The target is a PIN domain-containing protein from bacteria, and the binder is a 116-residue nanobody.

Target sequence: MEFLVDSSVWVALFLDFDTQHEKAARAISHINGPIFTPYCVIVEVATVLAYKHSKAQADAFLGYLSENRDIALIENVIEEEIMFYRSITKNVSFTDSSLIFLAKKLDARLITFDLELARIAKSM

Starting nanobody: EVQLVESGGGQVETGGSLRLSCQASGSVSSFYNSAWFRQRPGKEREFVATILGGGDFTTYGSSVKGRFTISRDNAKSTVYLQMNSLKPEDTAVYYCYANIDGSQSWGQGTQVTVSS

Computed backbone of the complex, before any changes:
């Protein structure tokens, strides 16, 4: 089974004061296959961690990605992602839309705290 | 088949310390995300601590942060939980969890009892 983890789950894992921290830690610890990690997730998570915590915490996240053999760093597919986003009528972020698209394209399970996002990923 | 075996549980007084061990038996080619969970009397199994990847990231549940330390010896395929400043509320069955060779594995649990 391949996986794709939402930016907010990564952020919650790397911020121990986040209200969803333990939920994120549980979710990530149970992943037992490759985690596809596109550039858009890397940018969002590293930026949020640097802003909400410190550069050192953003460095910790980036180090984890580069050193964990379960992480598969992947490229975004920009033109397809744009076309997909423009086809969605719901008010979602571009990053969330890209994750839905990539999860379907790669046949990966999307790990997210957003139940509506997970439902959209299954239905599309 | 790889199995996880916990040890180190027992009875201890409030303020005491225990060290739990969880060792993978059998032939192991990869030993990655590891965690400790616990089930307190009458409660659902809850997260205690995790060590991810090759050991670069550790984090803890809010009720144990600052008192418990997770660690791993990759050469021995063993994960540890050092429990300090124990409280009666820490009384539980502690379960080891690990991703071994692409599969989720659970230990059978070890009882920790903290007396007043």
């Amino acid at each position: 089974m391949e996986f794709l983890v939402d930016s907010s789950v990564w952020v919650a894992l790397f911020l121990d004061f986040d209200t969803q921290h333990e939920k994120a830690a549980r979710a990530i610890s149970h992943i037992n296959g490759p985690i596809f990690t596109p550039y858009c997730v890397i940018v969002e998570v590293a930026t949020v961690l640097a802003y909400k915590h410190s550069k050192a915490q953003a460095d910790a996240f980036l180090g984890y990605l580069s050193e964990n053999r379960d992480i598969a760093l992947i490229e975004n597919v920009i033109e397809e992602e744009i076309m997909f986003y423009r086809s969605i009528t719901k008010n979602v972020s571009f990053t969330d839309s890209s994750l839905i698209f990539l999860a379907k394209k790669l046949d990966a399970r999307l790990i997210t705290f957003d139940l509506e996002l997970a439902r959209i990923a299954k239905s599309m | 088949e790889v199995q996880l075996v916990e040890s180190g549980g027992g009875q201890v007084e409030t303020g005491g310390s225990l060290r739990l061990s969880c060792q993978a038996s059998g032939s192991v080619s990869s030993f990655y995300n590891s965690a400790w969970f616990r089930q307190r009397p009458g409660k659902e199994r809850e997260f205690v601590a995790t060590i991810l990847g090759g050991g670069d990231f550790t984090t803890y549940g809010s009720s144990v942060k600052g008192r418990f330390t997770i660690s791993r010896d990759n050469a021995k395929s063993t994960v540890y939980l050092q429990m300090n400043s124990l409280k009666p509320e820490d009384t539980a069955v502690y379960y080891c969890y690990a991703n071994i060779d692409g599969s989720q594995s659970w230990g059978q649990g070890t009882q920790v009892t903290v007396s007043s």

The site spans the target's helical residues L13, F14, H21, E22, A25, R26, I28 to H30, Y64 and E67, along with loop residues D16, I31 to G33 and N68 to D70. Both chains are numbered sequentially, without an antibody numbering scheme. All structures and outcomes here are computed, and none has been checked by experiment.

## Trial 1: T50→S

The CDR2 mutation T50→S is predicted to diminish binding greatly. The threonine only grazes the target's A25 and S29, yet removing its methyl group leaves the nanobody without a reliable pose. Such light contacts do not explain so large an effect.

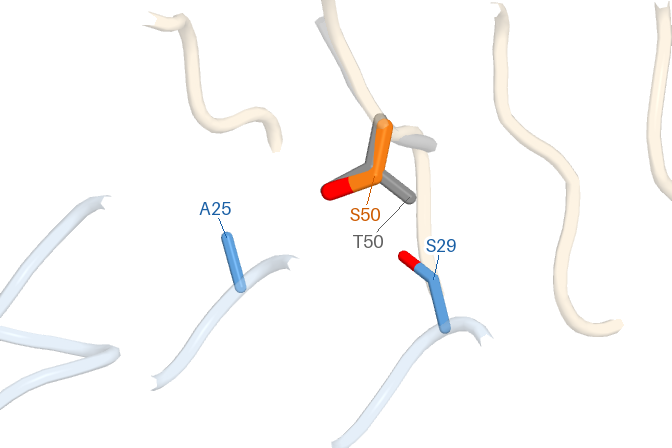
T50→S beside the target's A25 and S29, with the old side chain gray, the new one orange and target residues blue. Throughout, dashed lines are the polar contacts of just the one model drawn; the text goes by what most predictions agree on, which may be fewer bonds.

## Trial 2: L52→S

With L52→S in CDR2, the modelled interaction gets much weaker. Leucine rests against a hydrophobic patch formed by the target's L13, I28 and Y64. Serine is probably too small and polar to cover it, and no dependable pose emerges.

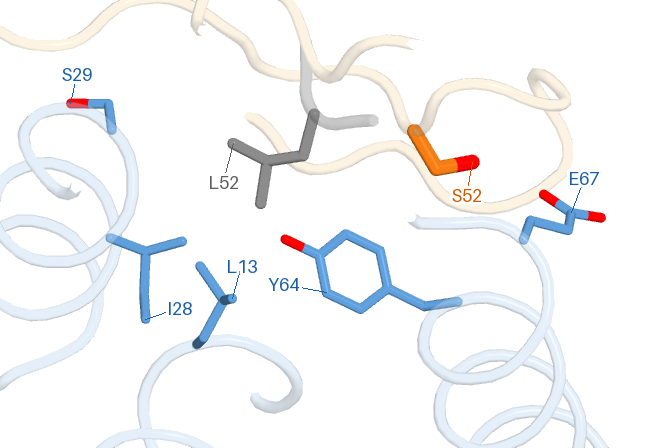
L52→S with the target's L13, I28, S29, Y64 and E67.

## Trial 3: Y97→N

Y97→N, in CDR3, comes out far behind in the prediction. Tyrosine lies against the target's S29 and H30 and hydrogen-bonds to the S29 backbone. Asparagine can form hydrogen bonds too, but presumably lacks the reach and ring surface, and the variant's placement is uncertain.

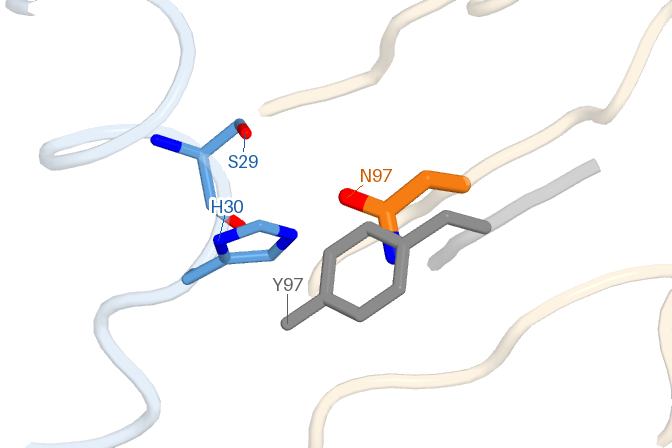
Y97→N with the target's S29 and H30.

## Trial 4: F57→I

The CDR2 variant F57→I is expected to be a much weaker binder. Phenylalanine sits against the target's L13 and F14, whereas the isoleucine variant cannot be placed with confidence. Hydrophobicity alone seems insufficient here.

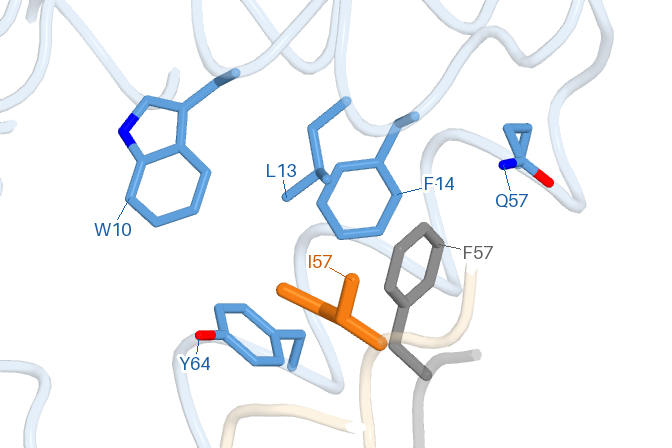
F57→I, laid onto the earlier design's pose, with the target's W10, L13, F14, Q57 and Y64.

## Trial 5: Y97→T

Y97→T underperforms in silico by a wide margin. Threonine keeps none of tyrosine's steady contacts. The binder's F37 also leaves the target's H30, and the binder's Q104 trades its hydrogen bond to the H30 backbone for packing. Both short replacements suggest that tyrosine's length helps hold this region together.

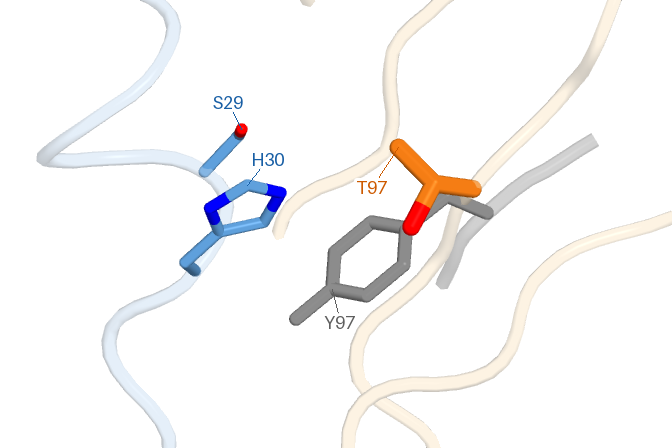
Y97→T with the target's S29 and H30.

## Trial 6: Q104→I

For Q104→I in CDR3, the modelled interaction gets far weaker. Glutamine hydrogen-bonds to the backbone of the target's H30 and leans on its N32. Isoleucine has no polar group to offer the backbone, which may be why no convincing pose remains.

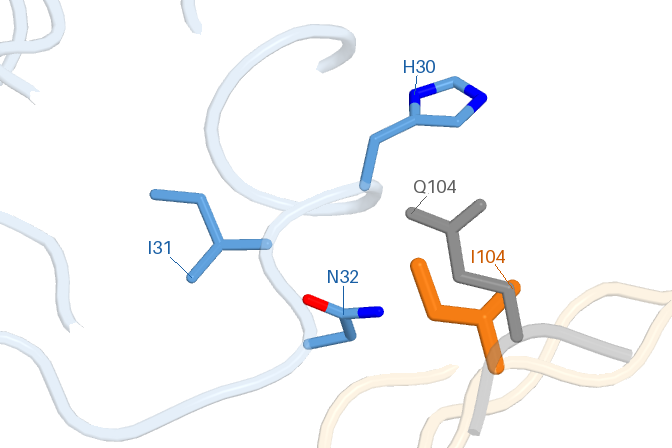
Q104→I with the target's H30, I31 and N32.

## Trial 7: L52→F

L52→F is predicted to diminish binding sharply. Leucine's fit against the target's L13, I28 and Y64 gives way to an uncertain pose. Since both a smaller and a larger residue fare poorly, this patch appears to select for shape.

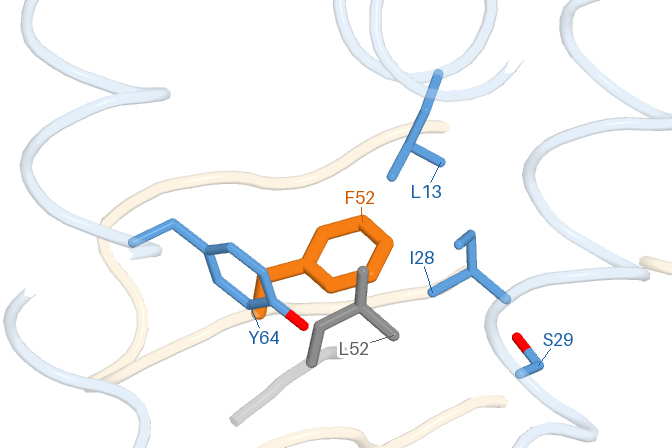
L52→F with the target's L13, I28, S29 and Y64.

## Trial 8: F57→W

F57→W comes out behind in the prediction. Tryptophan keeps the contacts with the target's L13 and F14 and adds its Y64, while the binder's Y32 picks up the target's D70. An aromatic ring seems to preserve the pose, but the added contacts do not explain the setback.

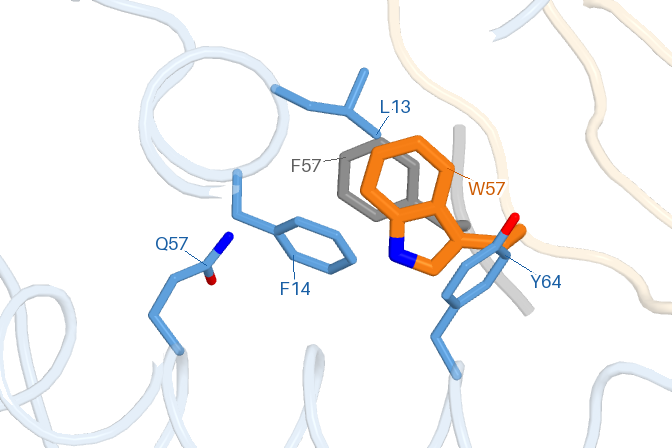
F57→W with the target's L13, F14, Q57 and Y64.

## Trial 9: F57→V

F57→V is expected to make a far weaker binder. Like isoleucine, valine yields no reliable pose. A short, branched side chain probably cannot cover the target's L13 and F14 as a flat ring does.

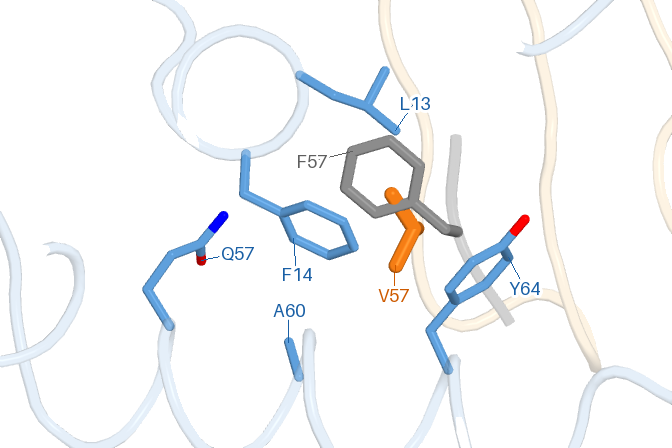
F57→V with the target's L13, F14, Q57, A60 and Y64.

## Trial 10: N99→A

The CDR3 mutation N99→A is predicted to boost binding. Alanine stays against the target's N32 but gives up asparagine's hydrogen bond to the target's I31 backbone. The binder's N33 takes over that bond, and its G102 forms a backbone-to-backbone bond with the target's N32. Meanwhile, the binder's Y32 shifts its packing from the target's R69 to D70, and the binder's Y97 lets go of the target's S29.

A smaller side chain may allow the neighbouring loops to settle against the target's backbone. This variant becomes the best design so far.

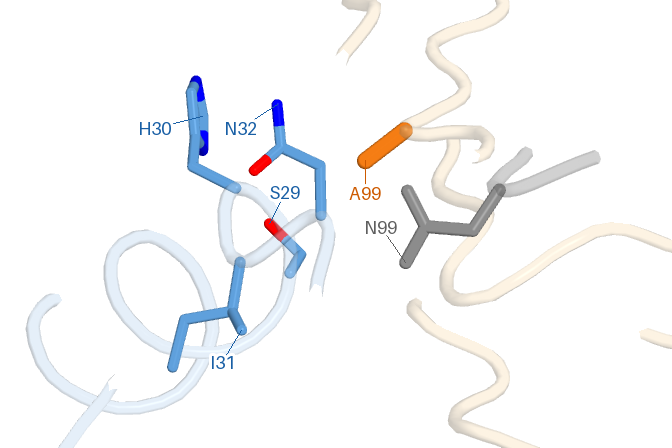
N99→A with the target's S29, H30, I31 and N32.

## Trial 11: Y32→Q

Added to N99→A, the CDR1 mutation Y32→Q outperforms the best design so far in silico. Glutamine retains tyrosine's contacts with the target's N32 and D70, and also reaches its G33, hydrogen-bonding to the backbone. A flexible amide plausibly suits this polar loop better than a rigid ring. The mutation is carried forward.

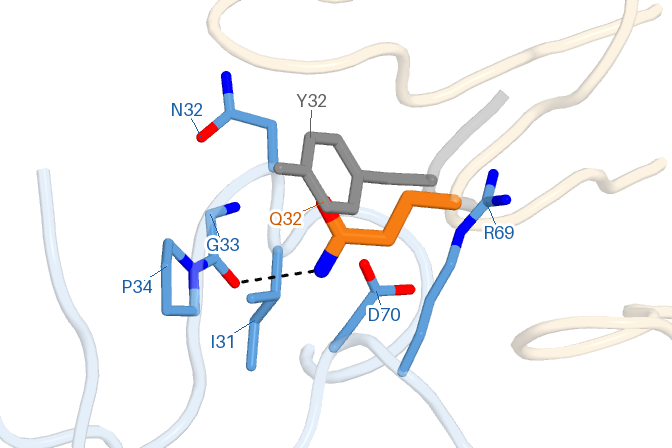
Y32→Q with the target's I31, N32, G33, P34, R69 and D70.

## Trial 12: T59→I

With T59→I in CDR2, the design falls far behind in the prediction. Threonine both touches and hydrogen-bonds to the target's H21. Isoleucine spreads over the target's L13, H21 and A25 but cannot make that bond, and the binder's L52 loses contact with the target's S29. The hydroxyl seems to be worth more than the extra nonpolar surface.

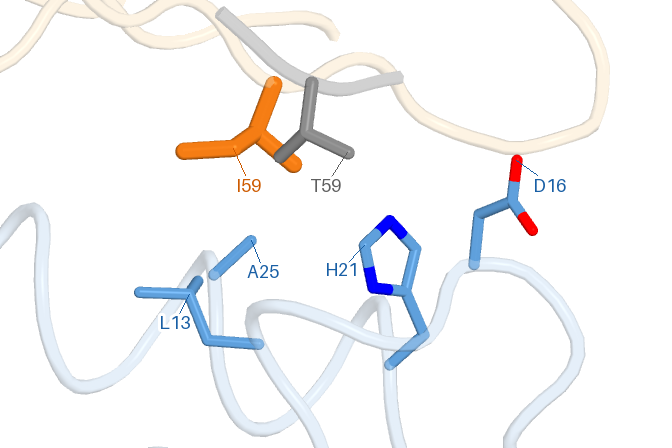
T59→I with the target's L13, D16, H21 and A25.

## Trial 13: Q32→S

The modelled interaction gets weaker with Q32→S. Serine hydrogen-bonds to the target's D70, but loses glutamine's packing against the target's N32, G33 and D70 and its bond to the G33 backbone. This position probably needs length as well as polarity, and glutamine stays.

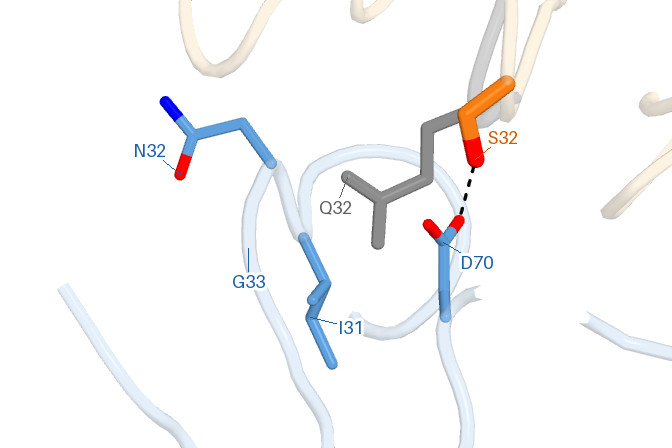
Q32→S with the target's I31, N32, G33 and D70.

## Trial 14: S30→Y/G54→Q/S103→R

The triple variant S30→Y/G54→Q/S103→R is expected to be a stronger binder than the best design so far. In CDR1, serine's hydrogen bond to the target's R69 is replaced by a tyrosine that lies against the target's R69 and D70 and bonds to D70. In CDR2, Q54 also meets R69, where glycine had no steady contact. In CDR3, R103 only brushes the target's N32, as serine did.

The binder's Q32 moves its hydrogen bond from the target's G33 backbone to the N32 backbone and stops packing against G33 and D70. Fuller coverage of the target's R69 and D70 may account for the gain, but no mutation is tested alone, so none can take the credit. All three are kept.

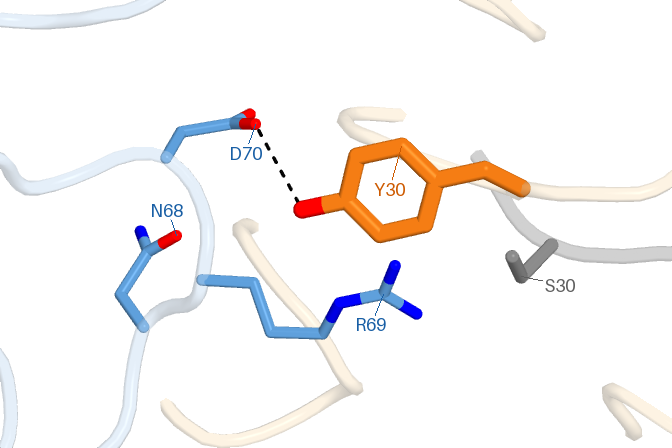
S30→Y, with the old binder laid onto the new pose, beside the target's N68, R69 and D70.

## Trial 15: L52→P

L52→P underperforms heavily in silico. Leucine touches the target's L13, I28, S29 and Y64, and proline keeps only Y64. The binder's N33 loses the target's S29, while the binder's T59 gains the target's A25 but loses its bond to H21. Proline likely underfills the patch and may also distort CDR2.

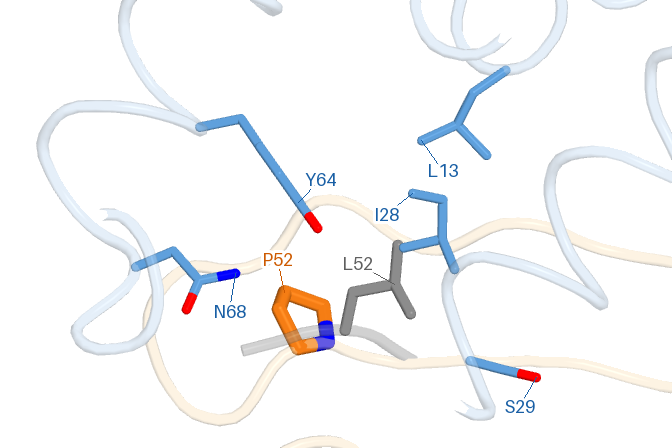
L52→P with the target's L13, I28, S29, Y64 and N68.

## Trial 16: T59→M

T59→M is predicted to diminish binding. Methionine touches the target's L13 and H21, but the hydrogen bond to H21 is gone. The binder's F57 loses the target's L13, although the binder's Q32 regains packing with the target's D70. As with isoleucine, a larger nonpolar residue appears to sacrifice the bond and disturb a neighbour.

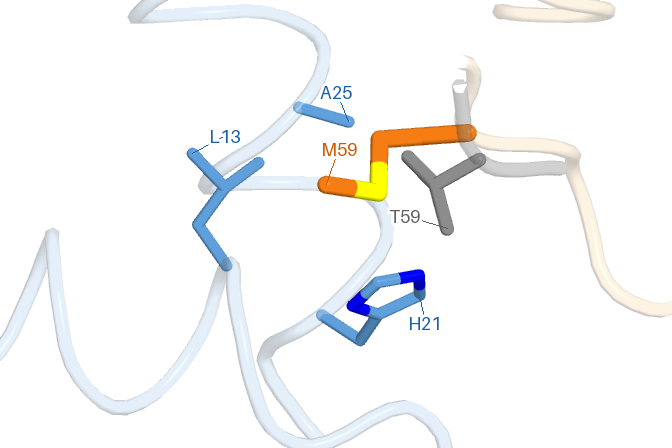
T59→M with the target's L13, H21 and A25.

## What the target wants

The best design overall comes from trial 14 and carries S30→Y/Y32→Q/G54→Q/N99→A/S103→R. It comes out far ahead of the starting nanobody in the prediction, with a confidently modelled interface.

Final nanobody: EVQLVESGGGQVETGGSLRLSCQASGSVSYFQNSAWFRQRPGKEREFVATILGQGDFTTYGSSVKGRFTISRDNAKSTVYLQMNSLKPEDTAVYYCYAAIDGRQSWGQGTQVTVSS

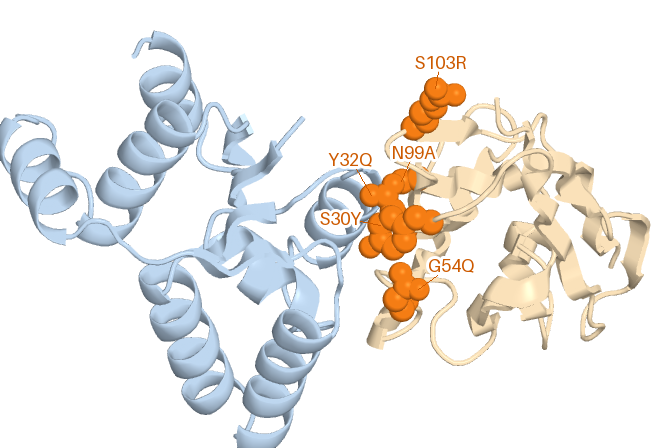
The final complex, with the target pale blue, the binder pale orange and side chains that differ from the start as orange spheres.

The predictions favor a closely fitted CDR2: leucine at binder position 52 against the target's L13, I28, S29 and Y64, phenylalanine at 57 against its L13, F14 and Y64, and threonine at 59 bonding to its H21. Threonine is also preferred to serine at binder position 50, for unclear reasons.

Along the target's I28 to N32, they favor hydrogen bonds to the backbone. These come from the binder's N33, Y97, G102 and Q104 and a long polar Q32, with a small alanine at 99 apparently leaving room. The binder's Y30 and Q54 cover the target's R69 and D70 region, though they are supported only as a set with R103.

The framework contributes contacts that no trial tests: the binder's F37 on the target's R26 and H30, F47 on its E22 and A25, S62 bonding to its E22, and K65 forming a salt bridge with its D16. The binder's D56 remains near the target's like-charged E67, also untested.

In the binder, the predictions argue against changing the size or shape of L52 or F57, shortening Y97 or Q32, and replacing T59 or Q104 with nonpolar residues, even where a replacement touches more of the target.